# Varying a nanobody against a bacterial carbonic anhydrase

The target, a bacterial carbonic anhydrase: MIYDEIDRKMNERTEWVLRRQMGIPNNRKLFVLACMDERLPVEDVLGIGLGDAHIFRNAGGLVTDDVIRSAVLTTRFFGTEEIIIVNHTECGMMSASPDQIMNALQQRVPDLLNGLAVDPLLPEFRLTDMDAYYRWLKMFEDVDQTAEAQIGFLRNHPLIPDHVEIHAYIYEVETGSLRRPHVRLGDRVNTAKAMQQG

The starting nanobody, numbered sequentially along its chain: QVQLQESGGGLVQAGGSLRLSCAASGNTSSIYYNGWYRQAPGKEREFVAGITPYKSSYADSVKGRFTISRDNAKNTVYLQMNSLKPEDTAVYYCAAFDDLTQRFYWGQGTQVTVSS

Folding the sequences together gives this model.
């Protein structure tokens, strides 16, 4: 268990003095939202280092309510001028449906889901509300389109300042490459156009 | 499912104007974000304008010339394009994001050609 290793090593840290001298505003004026997947080495992939960014990681690298809260704070109070979203191929949030997740939860903790408020201090969301559940979970089918939608959401959010630059990248776990989202994939648009004209 | 249909494209001289329309059909009740994107030959698709219930945003290359708007009663999104330049020549696509299903929908595109 990692806690035993932590307990043995916790007095061996030597870099705390340098880190303490860092301010809350970061060197690059940067906020990063990335998937928590262990295959995504965020700092290395973006070419950033210690002190360069505020980094938020969650399941999928998705703009959840807590991401919005963090983005508002970092941009309006701590001098951040740029938001970078990093999503990735082979993401776990594409590997199951919301219904499969709900069924697994109901099998393990059935009484917990009977009207449970996800945050008891914010009781307006209950897991029995399926529309709220789908919006809360945010499982997606296409990583490129999801990244583009998230840029649009943040860019047009009333609490995010207009001057903040917002960009997204896709980390390809298959190659280790970083790329911009492909906002259109395949020939589906051409096929639909042909059918619509017929 | 959501279907999007662009219209209003065509040939126009530089300095002219066009208005693009994007009519949405199907289950549109969860569409929160709408956008216009464009793709010139040999180039990547790029963002042009986006809109939510709260505000709109624009690419720097079109600010002050283009205006996005939405008519919820008609389920239609518009792009008013003024002071057109040859560099605006592209296929224009409308898009919609459904925040319930997490699906991004695209129209089929409409050609805009600006002659010098």
């Amino acid at each position: 268990m990692i806690y035993d290793e932590i307990d043995r090593k916790m007095n061996e840290r030597t870099e705390w003095v340098l880190r303490r001298q860092m301010g809350i505003p970061n060197n690059r004026k940067l906020f990063v939202l990335a998937c928590m997947d262990e295959r995504l080495p965020v700092e290395d992939v973006l070419g950033i280092g210690l002190g360069d960014a505020h980094i938020f990681r969650n399941a999928g690298g998705l703009v959840t309510d807590d991401v919005i809260r963090s983005a508002v704070l970092t941009t309006r109070f701590f001098g951040t001028e740029e938001i970078i979203i990093v999503n990735h191929t082979e993401c776990g949030m594409m590997s199951a449906s919301p219904d499969q997740i709900m069924n697994a939860l109901q099998q393990r903790v059935p009484d917990l889901l009977n009207g449970l408020a996800v945050d008891p201090l914010l009781p307006e969301f209950r897991l029995t509300d399926m529309d709220a559940y789908y919006r809360w979970l945010k499982m997606f089918e296409d990583v490129d389109q999801t990244a583009e939608a998230q840029i649009g959401f943040l860019r047009n959010h009333p609490l995010i300042p207009d001057h903040v630059e917002i960009h997204a990248y896709i980390y390809e776990v298959e190659t280790g490459s970083l790329r911009r989202p492909h906002v259109r994939l395949g020939d589906r648009v051409n096929t639909a156009k042909a059918m619509q004209q017929g | 499912q959501v279907q999007l249909q662009e219209s209003g494209g065509g040939l126009v001289q530089a300095g002219g104007s066009l208005r693009l329309s994007c009519a949405a059909s199907g289950n549109t009740s969860s569409i929160y974000y709408n956008g216009w994107y464009r793709q010139a030959p040999g180039k990547e698709r790029e963002f042009v304008a986006g809109i939510t219930p709260y505000k709109s945003s624009y690419a720097d290359s079109v600010k002050g010339r283009f205006t996005i708007s939405r008519d919820n009663a008609k389920n239609t999104v518009y792009l008013q394009m003024n002071s057109l330049k040859p560099e605006d020549t592209a296929v224009y696509y409308c898009a919609a994001f459904d925040d319930l299903t997490q699906r991004f929908y695209w129209g089929q595109g409409t050609q805009v050609t600006v002659s010098s």

Nothing here was measured at the bench; every structure and every effect on binding came from a model.

## 1. F97E

The first swap, F97E, put a carboxylate in CDR3 where a phenyl ring had rested against the target's A149. The variant was predicted to fall far short of the starting nanobody, which remained the working design. It could not be placed reliably on the target. Most likely, the small nonpolar alanine offered a charged group nothing in return for shedding its water.

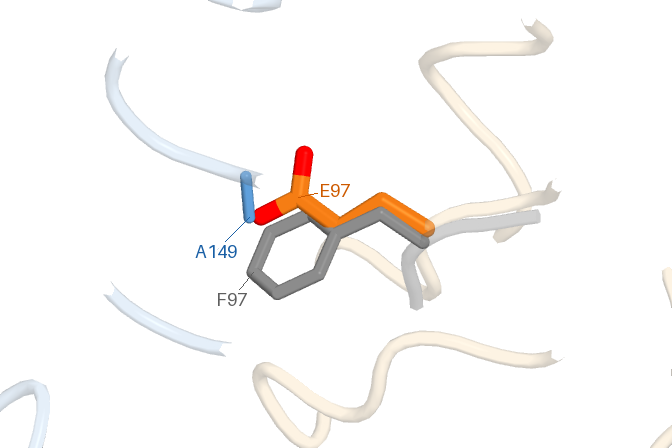
F97E beside target A149, with the old side chain in gray, the new one in orange and the target's residues in blue. Here and below, any dashes link polar atoms that lie close in one sampled model; the text follows the consensus of the predictions, so the two can differ.

## 2. K55H

K55H replaced a CDR2 lysine that lay along target N156 and H157, hydrogen-bonded to the backbone of H157 and I160, and formed a salt bridge with D162. The swap was expected to weaken the complex and was dropped. Histidine still touched N156 and hydrogen-bonded to D162, but the backbone bonds and salt bridge were gone, as was the packing of binder Y37 against target E148. Lysine's reach and charge probably both mattered.

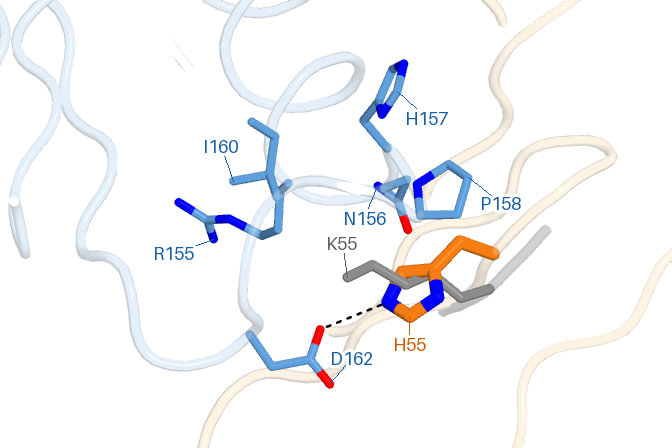
K55H among target N156, H157, I160 and D162.

## 3. L100I

L100I moved the branch point of a CDR3 side chain that sat against target D131, Y134 and R135. With this swap the modelled complex strengthened, and the variant became the working design. Isoleucine touched the same residues, while binder S30 lost its hydrogen bond to R135, so the contacts did not explain the gain. Branching nearer the backbone may have steadied the loop.

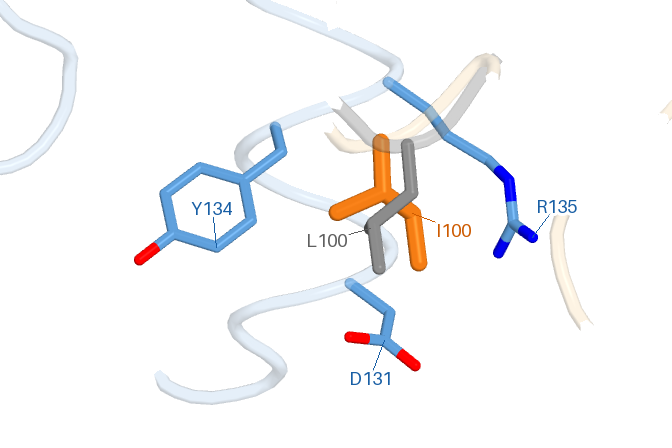
L100I against target D131, Y134 and R135.

## 4. Y54W

Y54W enlarged the CDR2 ring that leaned on target P158. In the prediction it underperformed the working design, and tyrosine stayed. Tryptophan kept P158 and also reached target F153, but the neighbouring binder K55 lost its hydrogen bond to the I160 backbone. The bulkier ring may have bought its extra packing by nudging the lysine out of position.

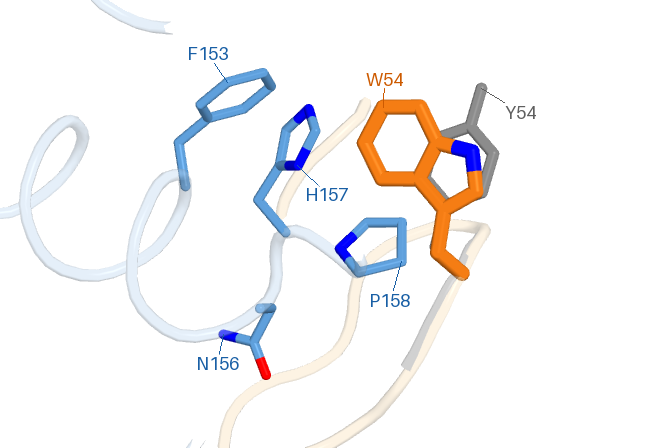
Y54W near target F153, N156, H157 and P158.

## 5. Y105D

Y105D put an acid in place of a CDR3 tyrosine that had no lasting contact with the target. It was expected to leave the complex about as it was, and was not carried forward. The aspartate found no regular partner either, which presumably explains why so large a change in chemistry mattered so little.

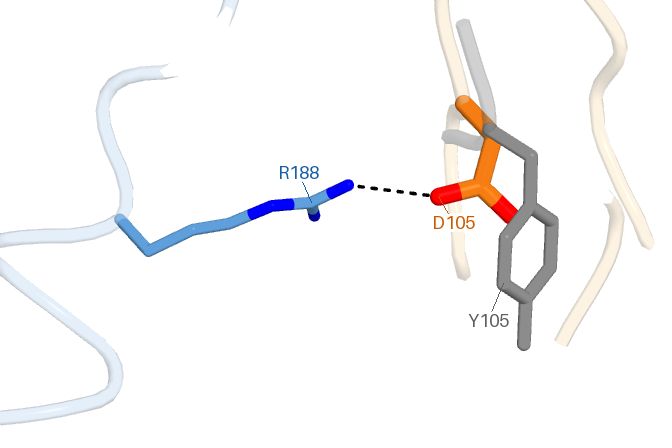
Y105D, shown with target R188.

## 6. D99F

D99F replaced the CDR3 aspartate that lay against target R135 and formed a salt bridge with it. As a result the predicted complex weakened sharply, and the swap was discarded. No dependable binding geometry emerged. The likely cost was the lost negative charge, for which a phenyl ring made a poor substitute beside this basic stretch of the target.

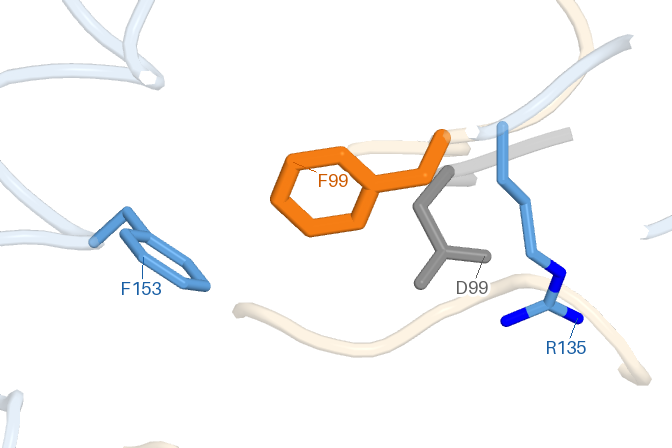
D99F with target R135 and F153.

## 7. T52Y and F104R

This variant combined T52Y in CDR2 with F104R in CDR3. The threonine had touched target N156 and hydrogen-bonded to its backbone, while the phenylalanine had covered target Q145, E148 and A149. The pair was computed to do far worse than the working design, and neither swap was kept. The model could not settle on a pose. Crowding at N156 and loss of the ring on the helix were both plausible causes, but could not be separated.

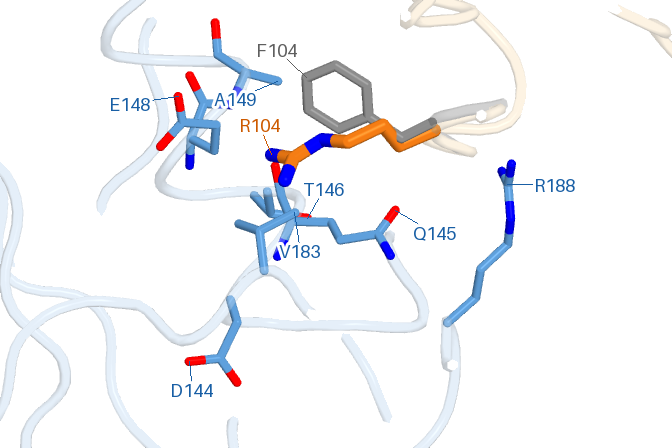
F104R laid onto the earlier design's pose, near target Q145, E148 and A149.

## 8. F104K

F104K changed only the binder ring that covered target Q145, E148 and A149. It was expected to weaken the complex greatly, so phenylalanine stayed. There was no trustworthy pose to inspect. Although E148 might look like a partner for lysine, this face of the helix seemed to need a broad nonpolar surface more than a complementary charge.

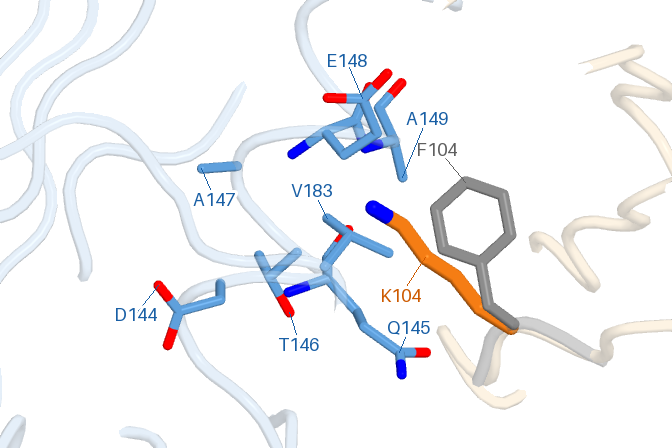
F104K laid onto the earlier design's pose, over target Q145, E148 and A149.

## 9. Y54F and Q102K

Y54F removed the hydroxyl from the binder ring on target P158, and Q102K replaced a CDR3 glutamine nestled against target K138, M139 and F140. Together they left the modelled complex much weaker, and both were dropped. The binder's placement became uncertain. Repulsion between the new lysine and K138 was a reasonable suspect, though neither swap was tried alone.

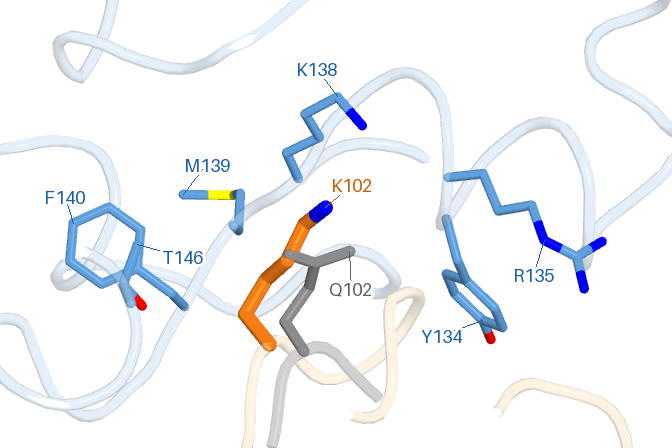
Q102K laid onto the earlier design's pose, beside target K138, M139 and F140.

## 10. S29E and K55N

S29E altered a CDR1 serine that only grazed target R135, and K55N shortened the lysine that engaged target N156, H157, I160 and D162. The variant was predicted to underperform the working design and was set aside. E29 made no persistent contact, N55 kept only its packing against N156, and binder T52 lost its bond to the N156 backbone. As with histidine, losing the long cationic side chain probably hurt, although S29E may have contributed.

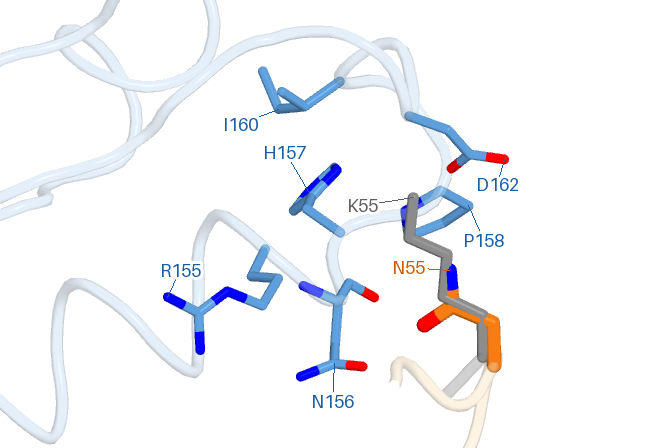
K55N among target N156, H157, I160 and D162.

## 11. Y33R

Y33R exchanged the CDR1 tyrosine lying over target G152 for arginine. The expected effect was a much weaker complex, and tyrosine was retained. The model gave no convincing arrangement for the variant. Glycine leaves a flat patch on a helix, which probably suited an aromatic ring better than a flexible, charged chain.

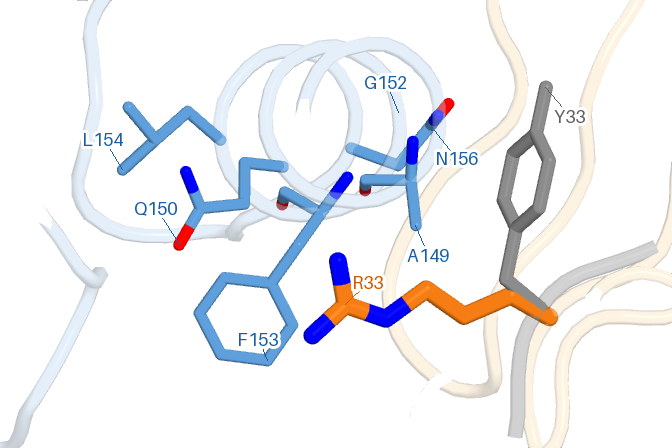
Y33R laid onto the earlier design's pose, near target A149, G152, F153 and N156.

## 12. D99E

D99E added a methylene to the binder aspartate that touched and paired with target R135. Through this swap the predicted complex strengthened, and it joined L100I in the working design. The glutamate formed its salt bridge with target K138 instead, the pose shifted, and framework R45 came away from target V183. Taken with D99F, this suggested that the position needed an acid, and that the longer one reached a more favorable pairing.

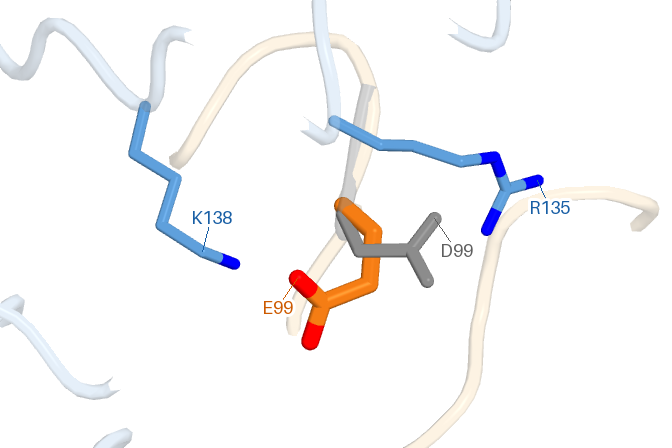
D99E with target R135 and K138.

## 13. R103S and F104R

R103S removed the CDR3 arginine that formed a salt bridge with target E141. Alongside it, F104R replaced the residue whose ring covered target Q145, E148 and A149 and whose backbone now hydrogen-bonded to Q145. The variant fell far behind the working design in the prediction and was not kept. It had no well-defined pose. Every variant with a cation at 104 had fared similarly, so the lost ring probably sufficed, leaving the effect of R103S unknown.

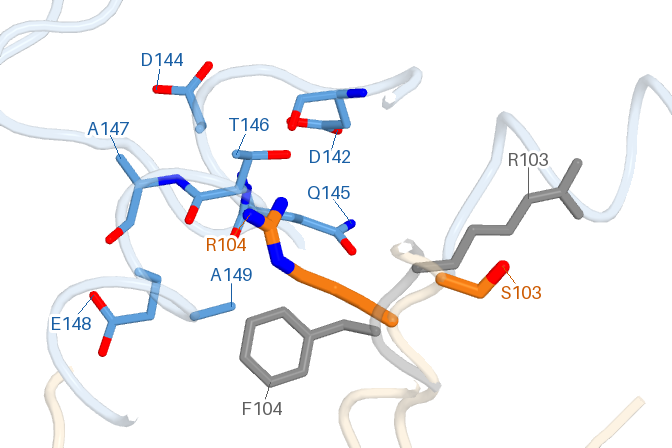
F104R and R103S laid onto the earlier design's pose, near target D142, Q145, E148 and A149.

## 14. F97W and D98S

F97W enlarged the binder ring on target A149, and D98S replaced an adjacent aspartate that had no consistent target contact. The pair was expected to strengthen the complex, and both entered the working design. Tryptophan spread across target Q145 and T146 as well as A149, while S98 stayed unengaged. Wider coverage of the helix was the likelier explanation, but removing the charge at 98 could also have helped.

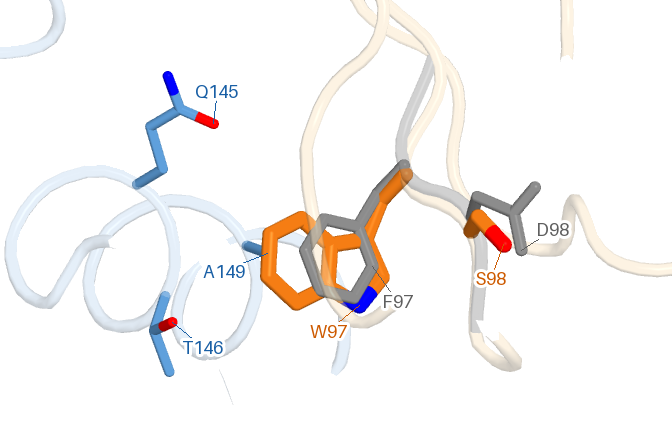
F97W and D98S by target Q145, T146 and A149.

## 15. I100F and Q102R

I100F changed the binder residue against target D131, Y134 and R135, and Q102R changed the one against K138, M139 and F140. With these swaps the computed complex weakened, and neither was retained. F100 did not keep the R135 contact. R102 hydrogen-bonded to the K138 backbone, but lost M139 and brought its positive charge close to that lysine, while binder E99 lost its salt bridge there. Disturbed charge pairing would fit the earlier Q102K variant too, though poorer packing at 100 may have shared the blame.

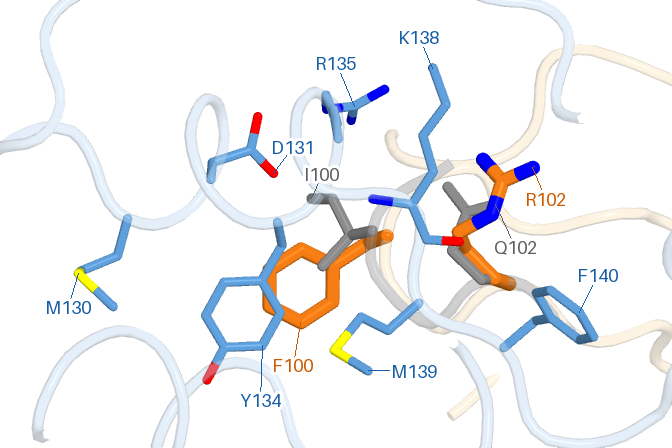
Q102R and I100F along target D131, Y134, R135, K138, M139 and F140.

## 16. Y33W and Y54N

Y33W enlarged the binder ring over target G152, while Y54N put a small amide in place of the ring on P158. The variant was predicted to underperform the working design by a wide margin, and both tyrosines stayed. The contacts did not account for this. Each new residue kept its predecessor's partner, W33 added a hydrogen bond to the G152 backbone, and binder R45 and K55 gained bonds to the backbone of target V183 and R155, respectively. Added contacts alone were a poor guide here.

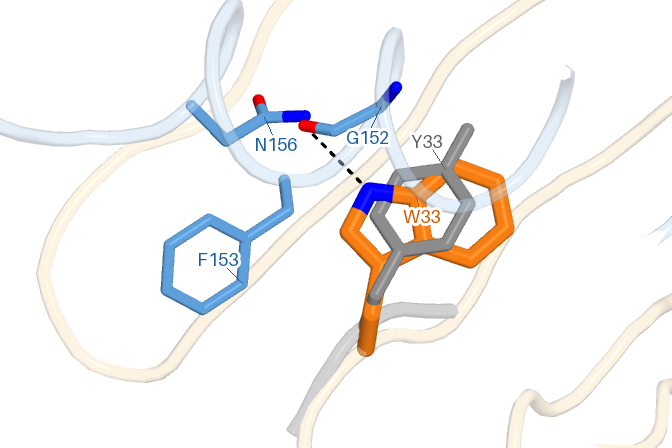
Y33W over target G152, F153 and N156.

## 17. S30T and S57V

S30T added a methyl to a CDR1 serine that just brushed target R135. S57V replaced a CDR2 serine that lay against target R155 and hydrogen-bonded to N156 through both backbone and side chain. The swaps were expected to weaken the complex severely and were dropped. No reliable pose was found. Losing the hydroxyl that bonded to N156 seemed the more probable cause, though S57V was never isolated.

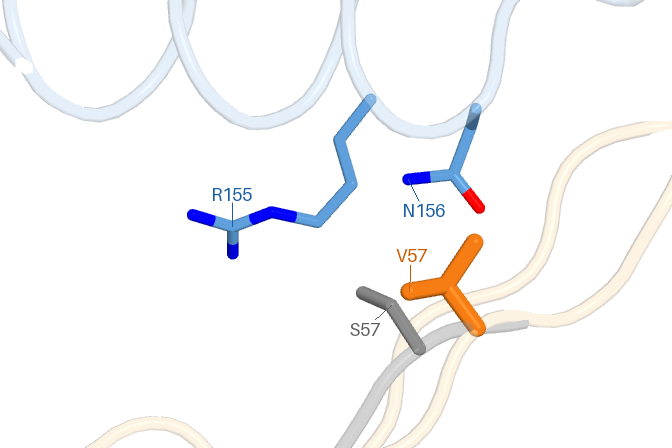
S57V beside target R155 and N156.

## The best design and what the target favors

The best design carried F97W, D98S, D99E and L100I. It was predicted to bind far better than the starting nanobody, with a confidently modelled interface.

Its sequence: QVQLQESGGGLVQAGGSLRLSCAASGNTSSIYYNGWYRQAPGKEREFVAGITPYKSSYADSVKGRFTISRDNAKNTVYLQMNSLKPEDTAVYYCAAWSEITQRFYWGQGTQVTVSS

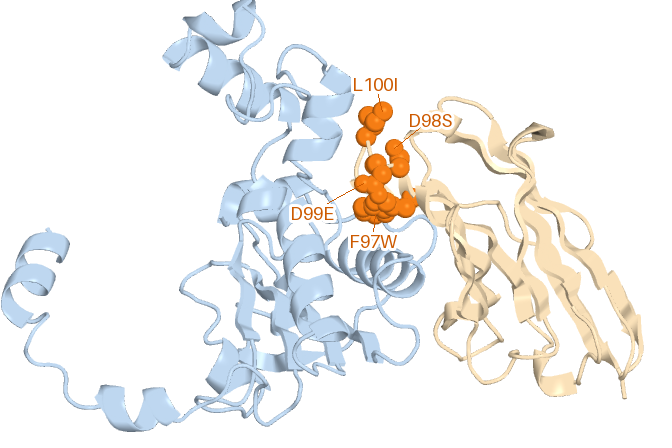
The whole final complex, with the target in pale blue, the binder in pale orange and the side chains changed by F97W, D98S, D99E and L100I as orange spheres.

The predictions favored aromatic cover for the target helix running through Q145 to N156. Binder W97 and F104 lay around A149, Y33 over G152 and Y32 against F153, with framework Y37 hydrogen-bonding to E148. Every variant that put a charge at 33, 97 or 104 did far worse. A bigger ring was no general remedy, since tyrosine outperformed tryptophan at binder position 54, on target P158.

Around the end of that helix, the model preferred specific polar partners: the small hydroxyl residues T52 and S57 at target N156, and the long, positive K55 reaching the following loop's backbone and D162. The case for K55 was the firmest, because the other two were changed only in pairs.

Along target D131 to F140, the predictions favored isoleucine at binder position 100, an acid at 99, preferably glutamate paired with K138, and neutral glutamine at 102. They argued against giving up that acid and, more tentatively, against placing a positive side chain beside K138.